The binder covered a mixed surface of helix, strand and loop on a bacterial DUF4440 domain-containing protein, where exposed hydrophobic side chains lay among acidic residues and a pair of histidines.

Target sequence: MTSSATPSALAETAELADPRAEQIRDRERARLQALVEGDIAAASALHADDFQLVTPIGALLTKAQYLGAVSAGEIDYLAWEPGPIEVRLAGPAATIRYRAELEVVFGGHHVARTAYWHTDSYELNEGGWQAVWSQATEIR

The starting design was a 79-residue minibinder with three helices: VDVKKLSKAERRRYRRSTSPPRDPRKLFEALRAFAPYIIRMTDLAAQIAKAGGARRAELERQLAAATADFEAEKRRVLQ

A model of the two together, with the target as the first chain:
């Protein structure tokens, strides 16, 4: 009687049982790619309607302000390269954290490629996981 | 040049040739100088999208003035 799969097959099945964290990693990678490419439609789908960017000077940018600035070329990401993305899930909410190097032109001011810790909050909405808050801290 | 029409590689080349990269500590100065303009101009654009008639025309004049002020501030900060 083959009452169970081999230990290896059971482990593979268990690993497939938690796709939510990988969905969020995929969503974050897609969000960064959309922002670098200036694909506002794709970016808009990946940000919650009430999204806010917490800037390092304490100003908050709404989704419209942030994506409007990207659309206008005032925020122009030249590269944004995330490392491994840590995900903490709690029901329909998640927090992610990762290191990334990014290079950005802001209002024509070209900032050299720099490493940041990124912390983002995600919420599960009707259309899937969306970023709600985003914040980055420079790694000196 | 409309940088949004360039490929990613072309955009990096254009940006690097026209704006040498600076120390990230200068980012805070740029953020402090530019964020108020980005916020104001975006809020005006949102109001324009919802307005008509004379109110829309007034908002459009305000957006044009804010845009000109932002361009002047960019020249001041980027020197």
């Amino acid at each position: 009687m083959t009452s169970s799969a081999t230990p290896s097959a059971l482990a593979e099945t268990a690993e497939l049982a938690d796709p939510r964290a990988e969905q969020i990693r995929d969503r974050e990678r897609a969000r960064l790619q959309a922002l670098v490419e200036g694909d506002i439609a794709a970016a808009s789908a990946l940000h919650a309607d009430d999204f806010q960017l917490v800037t390092p000077i304490g100003a908050l940018l709404t989704k419209a302000q942030y994506l409007g600035a990207v659309s206008a070329g005032e925020i122009d990401y030249l590269a944004w390269e995330p490392g491994p993305i840590e995900v903490r899930l709690a029901g329909p909410a998640a927090t992610i954290r990762y290191r990334a190097e990014l290079e950005v032109v802001f209002g024509g001011h070209h900032v050299a490629r720099t490493a940041y810790w990124h912390t983002d909050s995600y919420e599960l909405n009707e259309g899937g996981w969306q970023a709600v808050w985003s914040q980055a801290t420079e790694i000196r | 040049v409309d940088v949004k029409k360039l490929s990613k590689a072309e955009r990096r080349r254009y940006r690097r040739s026209t704006s040498p990269p600076r120390d990230p500590r200068k980012l805070f100065e740029a953020l402090r100088a530019f964020a108020p303009y980005i916020i104001r101009m975006t809020d005006l654009a949102a109001q324009i999208a919802k307005a008509g008639g004379a109110r829309r025309a007034e908002l459009e004049r305000q957006l044009a003035a804010a845009t000109a002020d932002f361009e002047a501030e960019k020249r001041r900060v980027l020197q």

All structures and binding effects described here were computed, and none was tested by experiment. Each variant was built on the running best, initially the starting design.

## D43T

Asp43, in the binder's second helix, hydrogen-bonded to the target's Gln65. In the predictions, the D43T variant seemed to bind far less strongly than the running best. It could not be placed reliably on the target. Threonine, uncharged and branched near the backbone, may have been a poor partner for the glutamine.

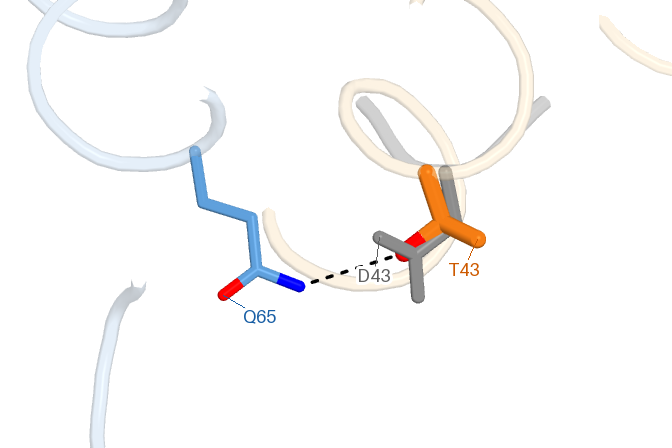
D43T beside the target's Gln65, with the old side chain gray, the new one orange and target residues blue. These views use one predicted model apiece and draw its polar contacts as dashes; the text goes by what most predictions agree on, which may be fewer bonds.

## R22Y/L31K

The binder's loop residue Arg22 touched the target's His109 and made backbone hydrogen bonds with His110 and Ala112. Leu31, in the second binder helix, lay against the target's Pro56, Ile57 and Phe106. Together the substitutions lowered predicted affinity. No dependable binding geometry emerged. A lysine charge in that hydrophobic patch was a plausible cause, although L31K was never tried alone.

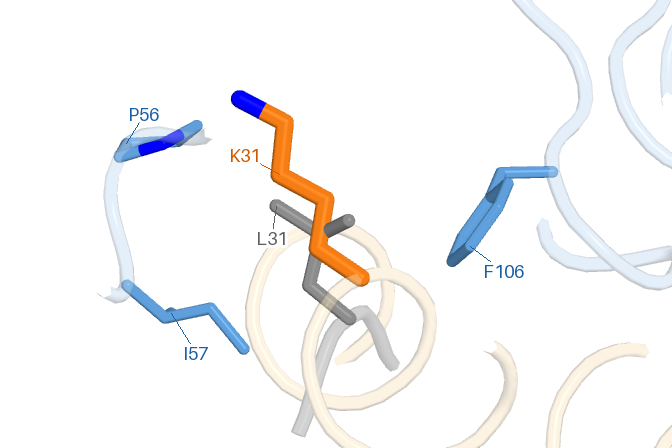
L31K laid onto the earlier design's pose, with the target's Pro56, Ile57 and Phe106.

## R22H

Here the binder's Arg22, paired with the target's backbone at His110 and Ala112, changed alone. Once R22H was introduced, modelled binding became neither tighter nor weaker. Histidine kept the pairing and the contact with target His109, probably because backbone hydrogen bonds need no particular side chain.

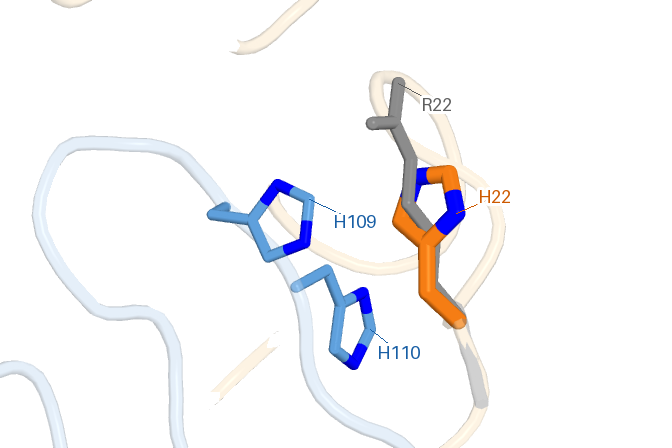
R22H with the target's His109 and His110.

## I38M

Ile38, in the binder's second helix, rested against the target's Ala69 and Phe106. The I38M variant appeared in the models to bind far less strongly than the running best. Its placement was uncertain, so contacts could not explain the loss, though the longer methionine may have fitted poorly.

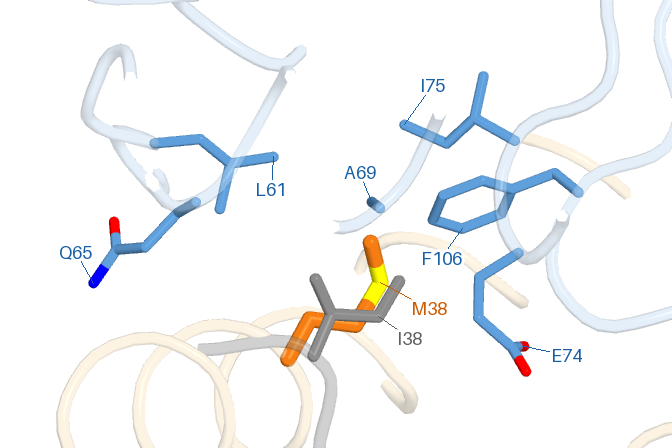
I38M among target residues including Ala69, Glu74 and Phe106.

## P24M/E71R

Pro24 began the binder's second helix and touched the target's Thr114 and Glu138, while Glu71 in its third helix sat near the like-charged target Glu74. This pair of substitutions sharply lowered computed affinity. The complex was too uncertain to interpret. Losing a helix-starting proline perhaps outweighed any relief of repulsion, but the effects were not separated.

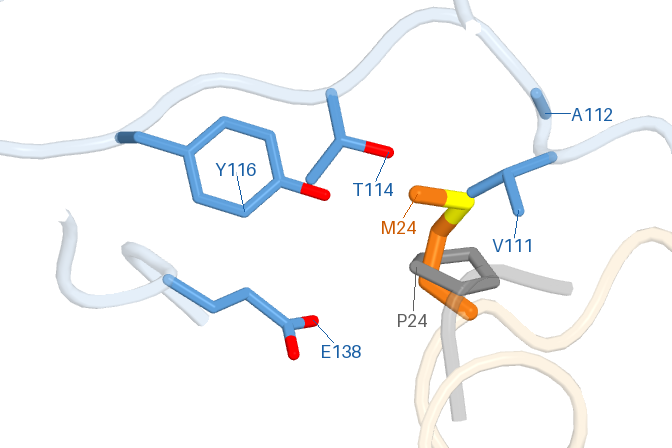
P24M laid onto the earlier design's pose, near the target's Thr114 and Glu138.

## P21I

The binder's loop residue Pro21 lay against the target's His110 and Ala112. With P21I in place, the design became a weaker predicted binder. It found no convincing position on the target; proline's rigid ring may have helped shape the loop for backbone pairing.

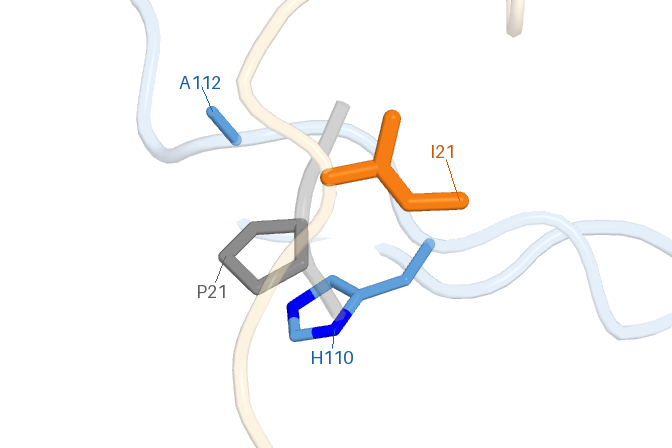
P21I laid onto the earlier design's pose, with the target's His110 and Ala112.

## R15Y

Arg15, in the binder's first helix, formed a salt bridge with the target's Asp76, hydrogen-bonded to its Gly73 backbone and touched its Leu78 and Val105. The R15Y variant seemed, by prediction, to bind more strongly, and it became the running best.

Tyrosine gave up the polar bonds and lay against target Leu78, Val105 and His110, a patch that probably suited an aromatic ring. Meanwhile the binder's Lys8 gained a salt bridge to target Asp76 and hydrogen bonds to the target backbone at Val36 and Tyr77.

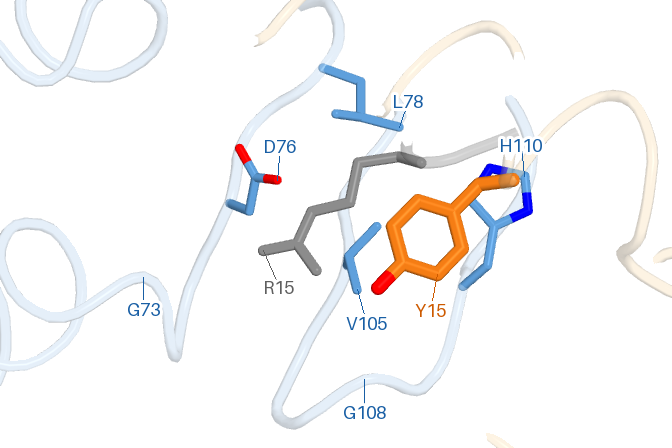
R15Y with target residues including Asp76, Leu78, Val105 and His110.

## L27D

Leu27, in the binder's second helix, touched the target's Val111. L27D greatly raised predicted affinity and was carried forward. Aspartate kept that contact and added a hydrogen bond to target His109. The binder's Arg22 also gained contacts with target Val111 and Thr114 and a salt bridge to Glu138, although binder Ile38 lost target Ala69 and Phe106. The short carboxylate likely suited the histidine and helped the neighboring binder loop settle.

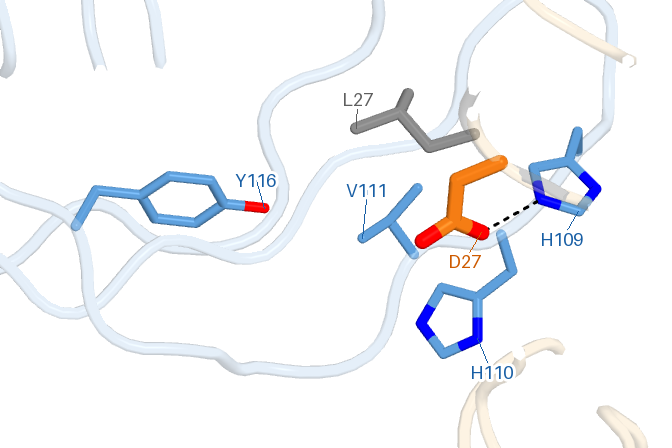
L27D with the target's His109, His110, Val111 and Tyr116.

## K26S/I38N

In the binder's second helix, Lys26 only grazed the target's His109, and Ile38 now leaned on the target's Glu74. Once both substitutions were made, modelled binding became far weaker. Ser26 remained marginal, and Asn38 scarcely reached target Glu74 and Phe106. Lost hydrophobic packing at position 38 was a reasonable suspect, but K26S could have contributed.

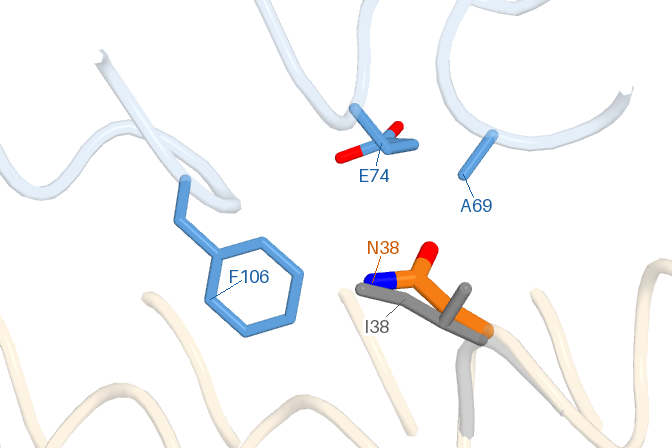
I38N with the target's Ala69, Glu74 and Phe106.

## L78Q

The binder's own Leu78, at the end of its third helix, touched the target's Gly108 and His109. The L78Q variant was predicted to bind about as strongly as the running best and was not kept. Glutamine made no lasting contact, suggesting that the leucine's packing contributed little.

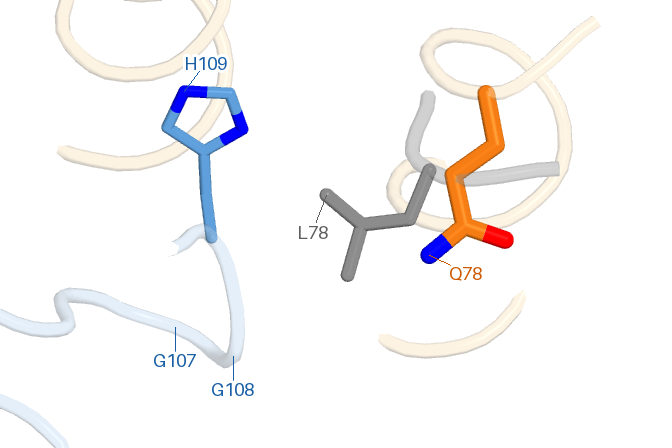
L78Q with the target's Gly107, Gly108 and His109.

## R12L

Arg12, in the binder's first helix, lay against the target's Leu78 and hydrogen-bonded to its backbone. R12L left computed affinity essentially unchanged and was set aside. Leucine preserved the packing without the hydrogen bond, which therefore seemed dispensable.

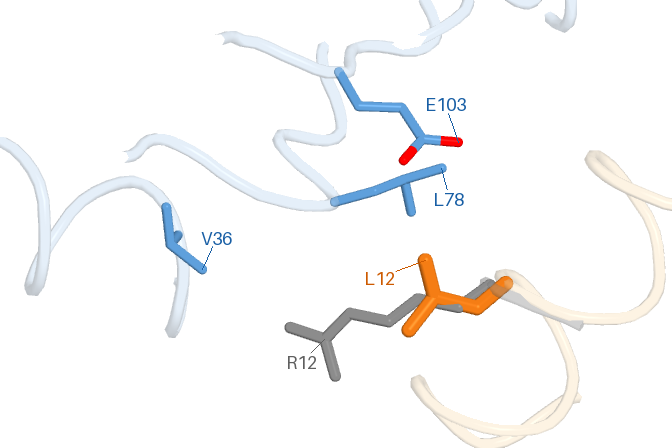
R12L with the target's Val36, Leu78 and Glu103.

## R32Y

Arg32, in the binder's second helix, contacted the target's Ile57. With R32Y introduced, predicted binding was neither tighter nor weaker, and the running best stood. Tyrosine touched the same isoleucine, so the positive charge was apparently unnecessary.

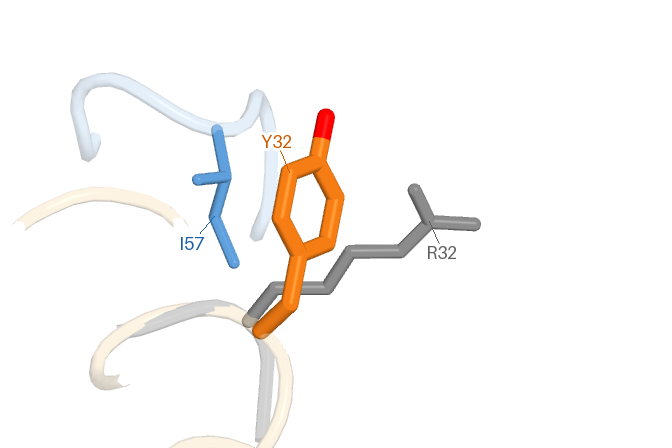
R32Y beside the target's Ile57.

## D27H

The binder's Asp27 hydrogen-bonded to the target's His109 and touched its Val111. In the models, the D27H variant seemed to bind less strongly than the running best. Histidine retained both interactions, so they did not explain the drop, but binder Arg22 lost contact with target Val111 and Thr114. Aspartate's advantage over both leucine and histidine may have come from its small size or negative charge.

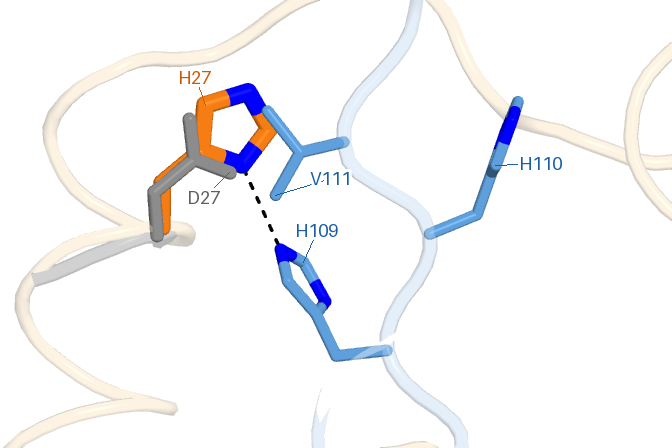
D27H with the target's His109, His110 and Val111.

## F28D/L78S

Phe28, in the binder's second helix, touched the target's Ile57, and binder Leu78 touched the target's Gly108 and His109. The two substitutions raised predicted affinity, and both entered the running best.

Asp28 still met target Ile57 and formed a salt bridge with target Arg140, despite lying near the target's acidic Glu138. Ser78 had no stable partner. The salt bridge was the likelier source of the gain, given that L78Q had been neutral, but neither substitution was isolated.

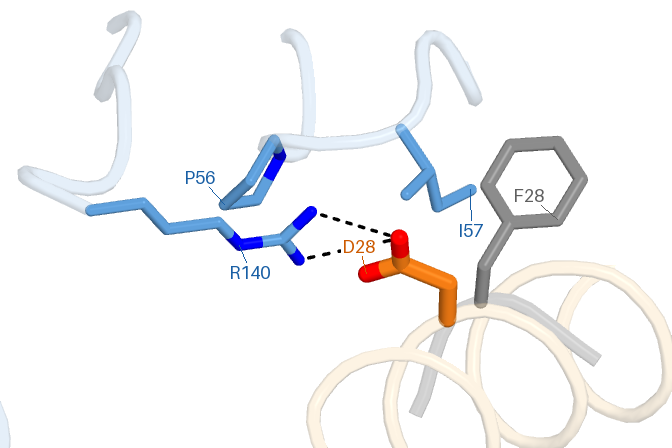
F28D with the target's Pro56, Ile57 and Arg140.

## R32G

By now the binder's Arg32 only brushed the target's Ile57. Once R32G was introduced, the design was expected to bind neither more tightly nor more weakly, and arginine stayed. Glycine was equally peripheral. Together with R32Y, this suggested that the side chain mattered little.

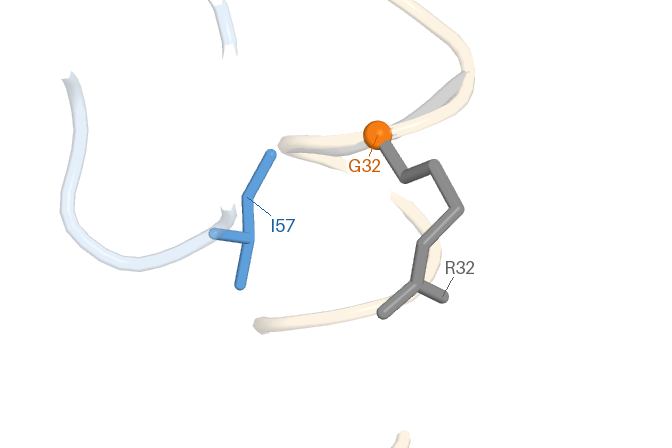
R32G beside the target's Ile57.

## I38Y

The binder's Ile38 sat against the target's Glu74 and Phe106. The I38Y variant appeared to bind less strongly in the predictions. Tyrosine reached target Ala69, Glu74 and Ile75 and hydrogen-bonded to the Glu74 backbone, but both this position and binder Ala35 lost target Phe106. As with methionine and possibly asparagine, the replacement may have lacked isoleucine's compact hydrophobic fit.

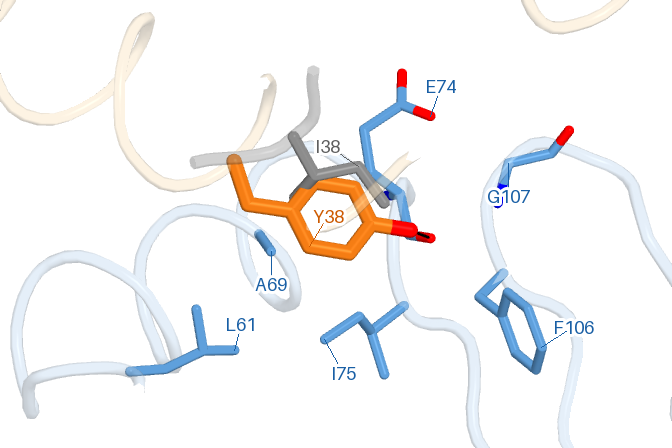
I38Y with target residues including Ala69, Glu74, Ile75 and Phe106.

## R12K/F34H

The binder's Arg12 touched and hydrogen-bonded to target Leu78, while Phe34 in its second helix covered target Phe106 and Gly107. These substitutions kept modelled affinity about the same and were not adopted. Lys12 reproduced arginine's contacts. His34 touched target Phe106 and His109 and hydrogen-bonded to the backbone at Phe106 and Gly107, perhaps trading hydrophobic burial for polar bonds of similar value.

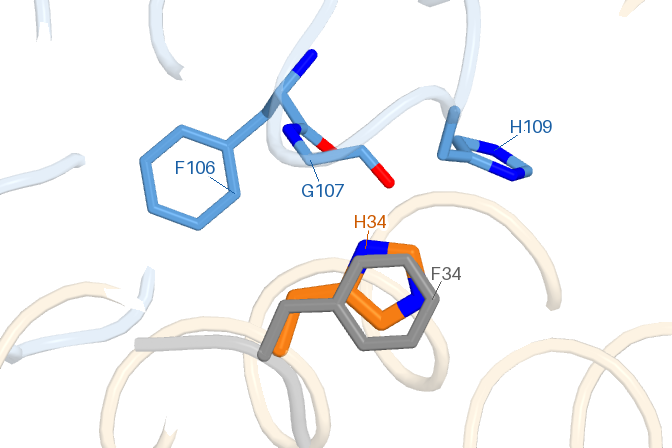
F34H with the target's Phe106, Gly107 and His109.

## The overall best design

The best design carried R15Y/L27D/F28D/L78S and was predicted to bind far more strongly than the start, with a confidently modelled interface.

Its sequence: VDVKKLSKAERRRYYRSTSPPRDPRKDDEALRAFAPYIIRMTDLAAQIAKAGGARRAELERQLAAATADFEAEKRRVSQ

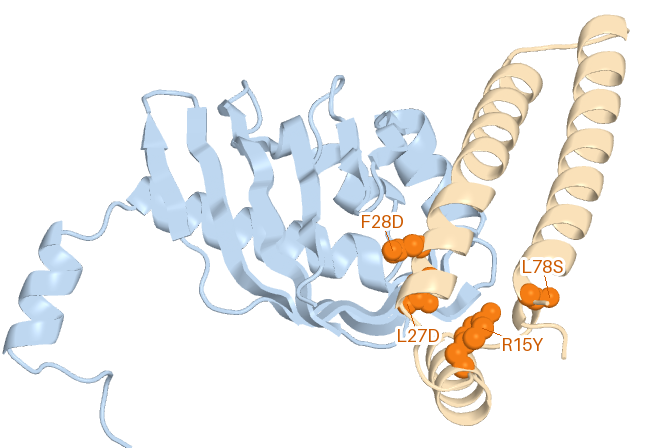
The whole final complex, with the target pale blue, the binder pale orange and side chains that differ from the start as orange spheres.

The predictions favored an aromatic ring at binder position 15, against the target's Leu78, Val105 and His110, with binder Lys8 and Arg11 supplying positive charge for target Asp76. They favored aspartate at position 27 beside target His109, at 43 beside target Gln65, and probably at 28 beside target Arg140. Around target Phe106, they supported hydrophobic leucine at binder position 31, isoleucine at 38 and a ring at 34.

Binder positions 12, 32 and 78 tolerated change, and position 22 accepted histidine with its backbone pairing intact. The models argued against replacing the binder's Ile38 or Pro21 and against threonine at 43. On the less certain evidence of paired substitutions, they also disfavored removing binder Pro24 or placing a charge at position 31.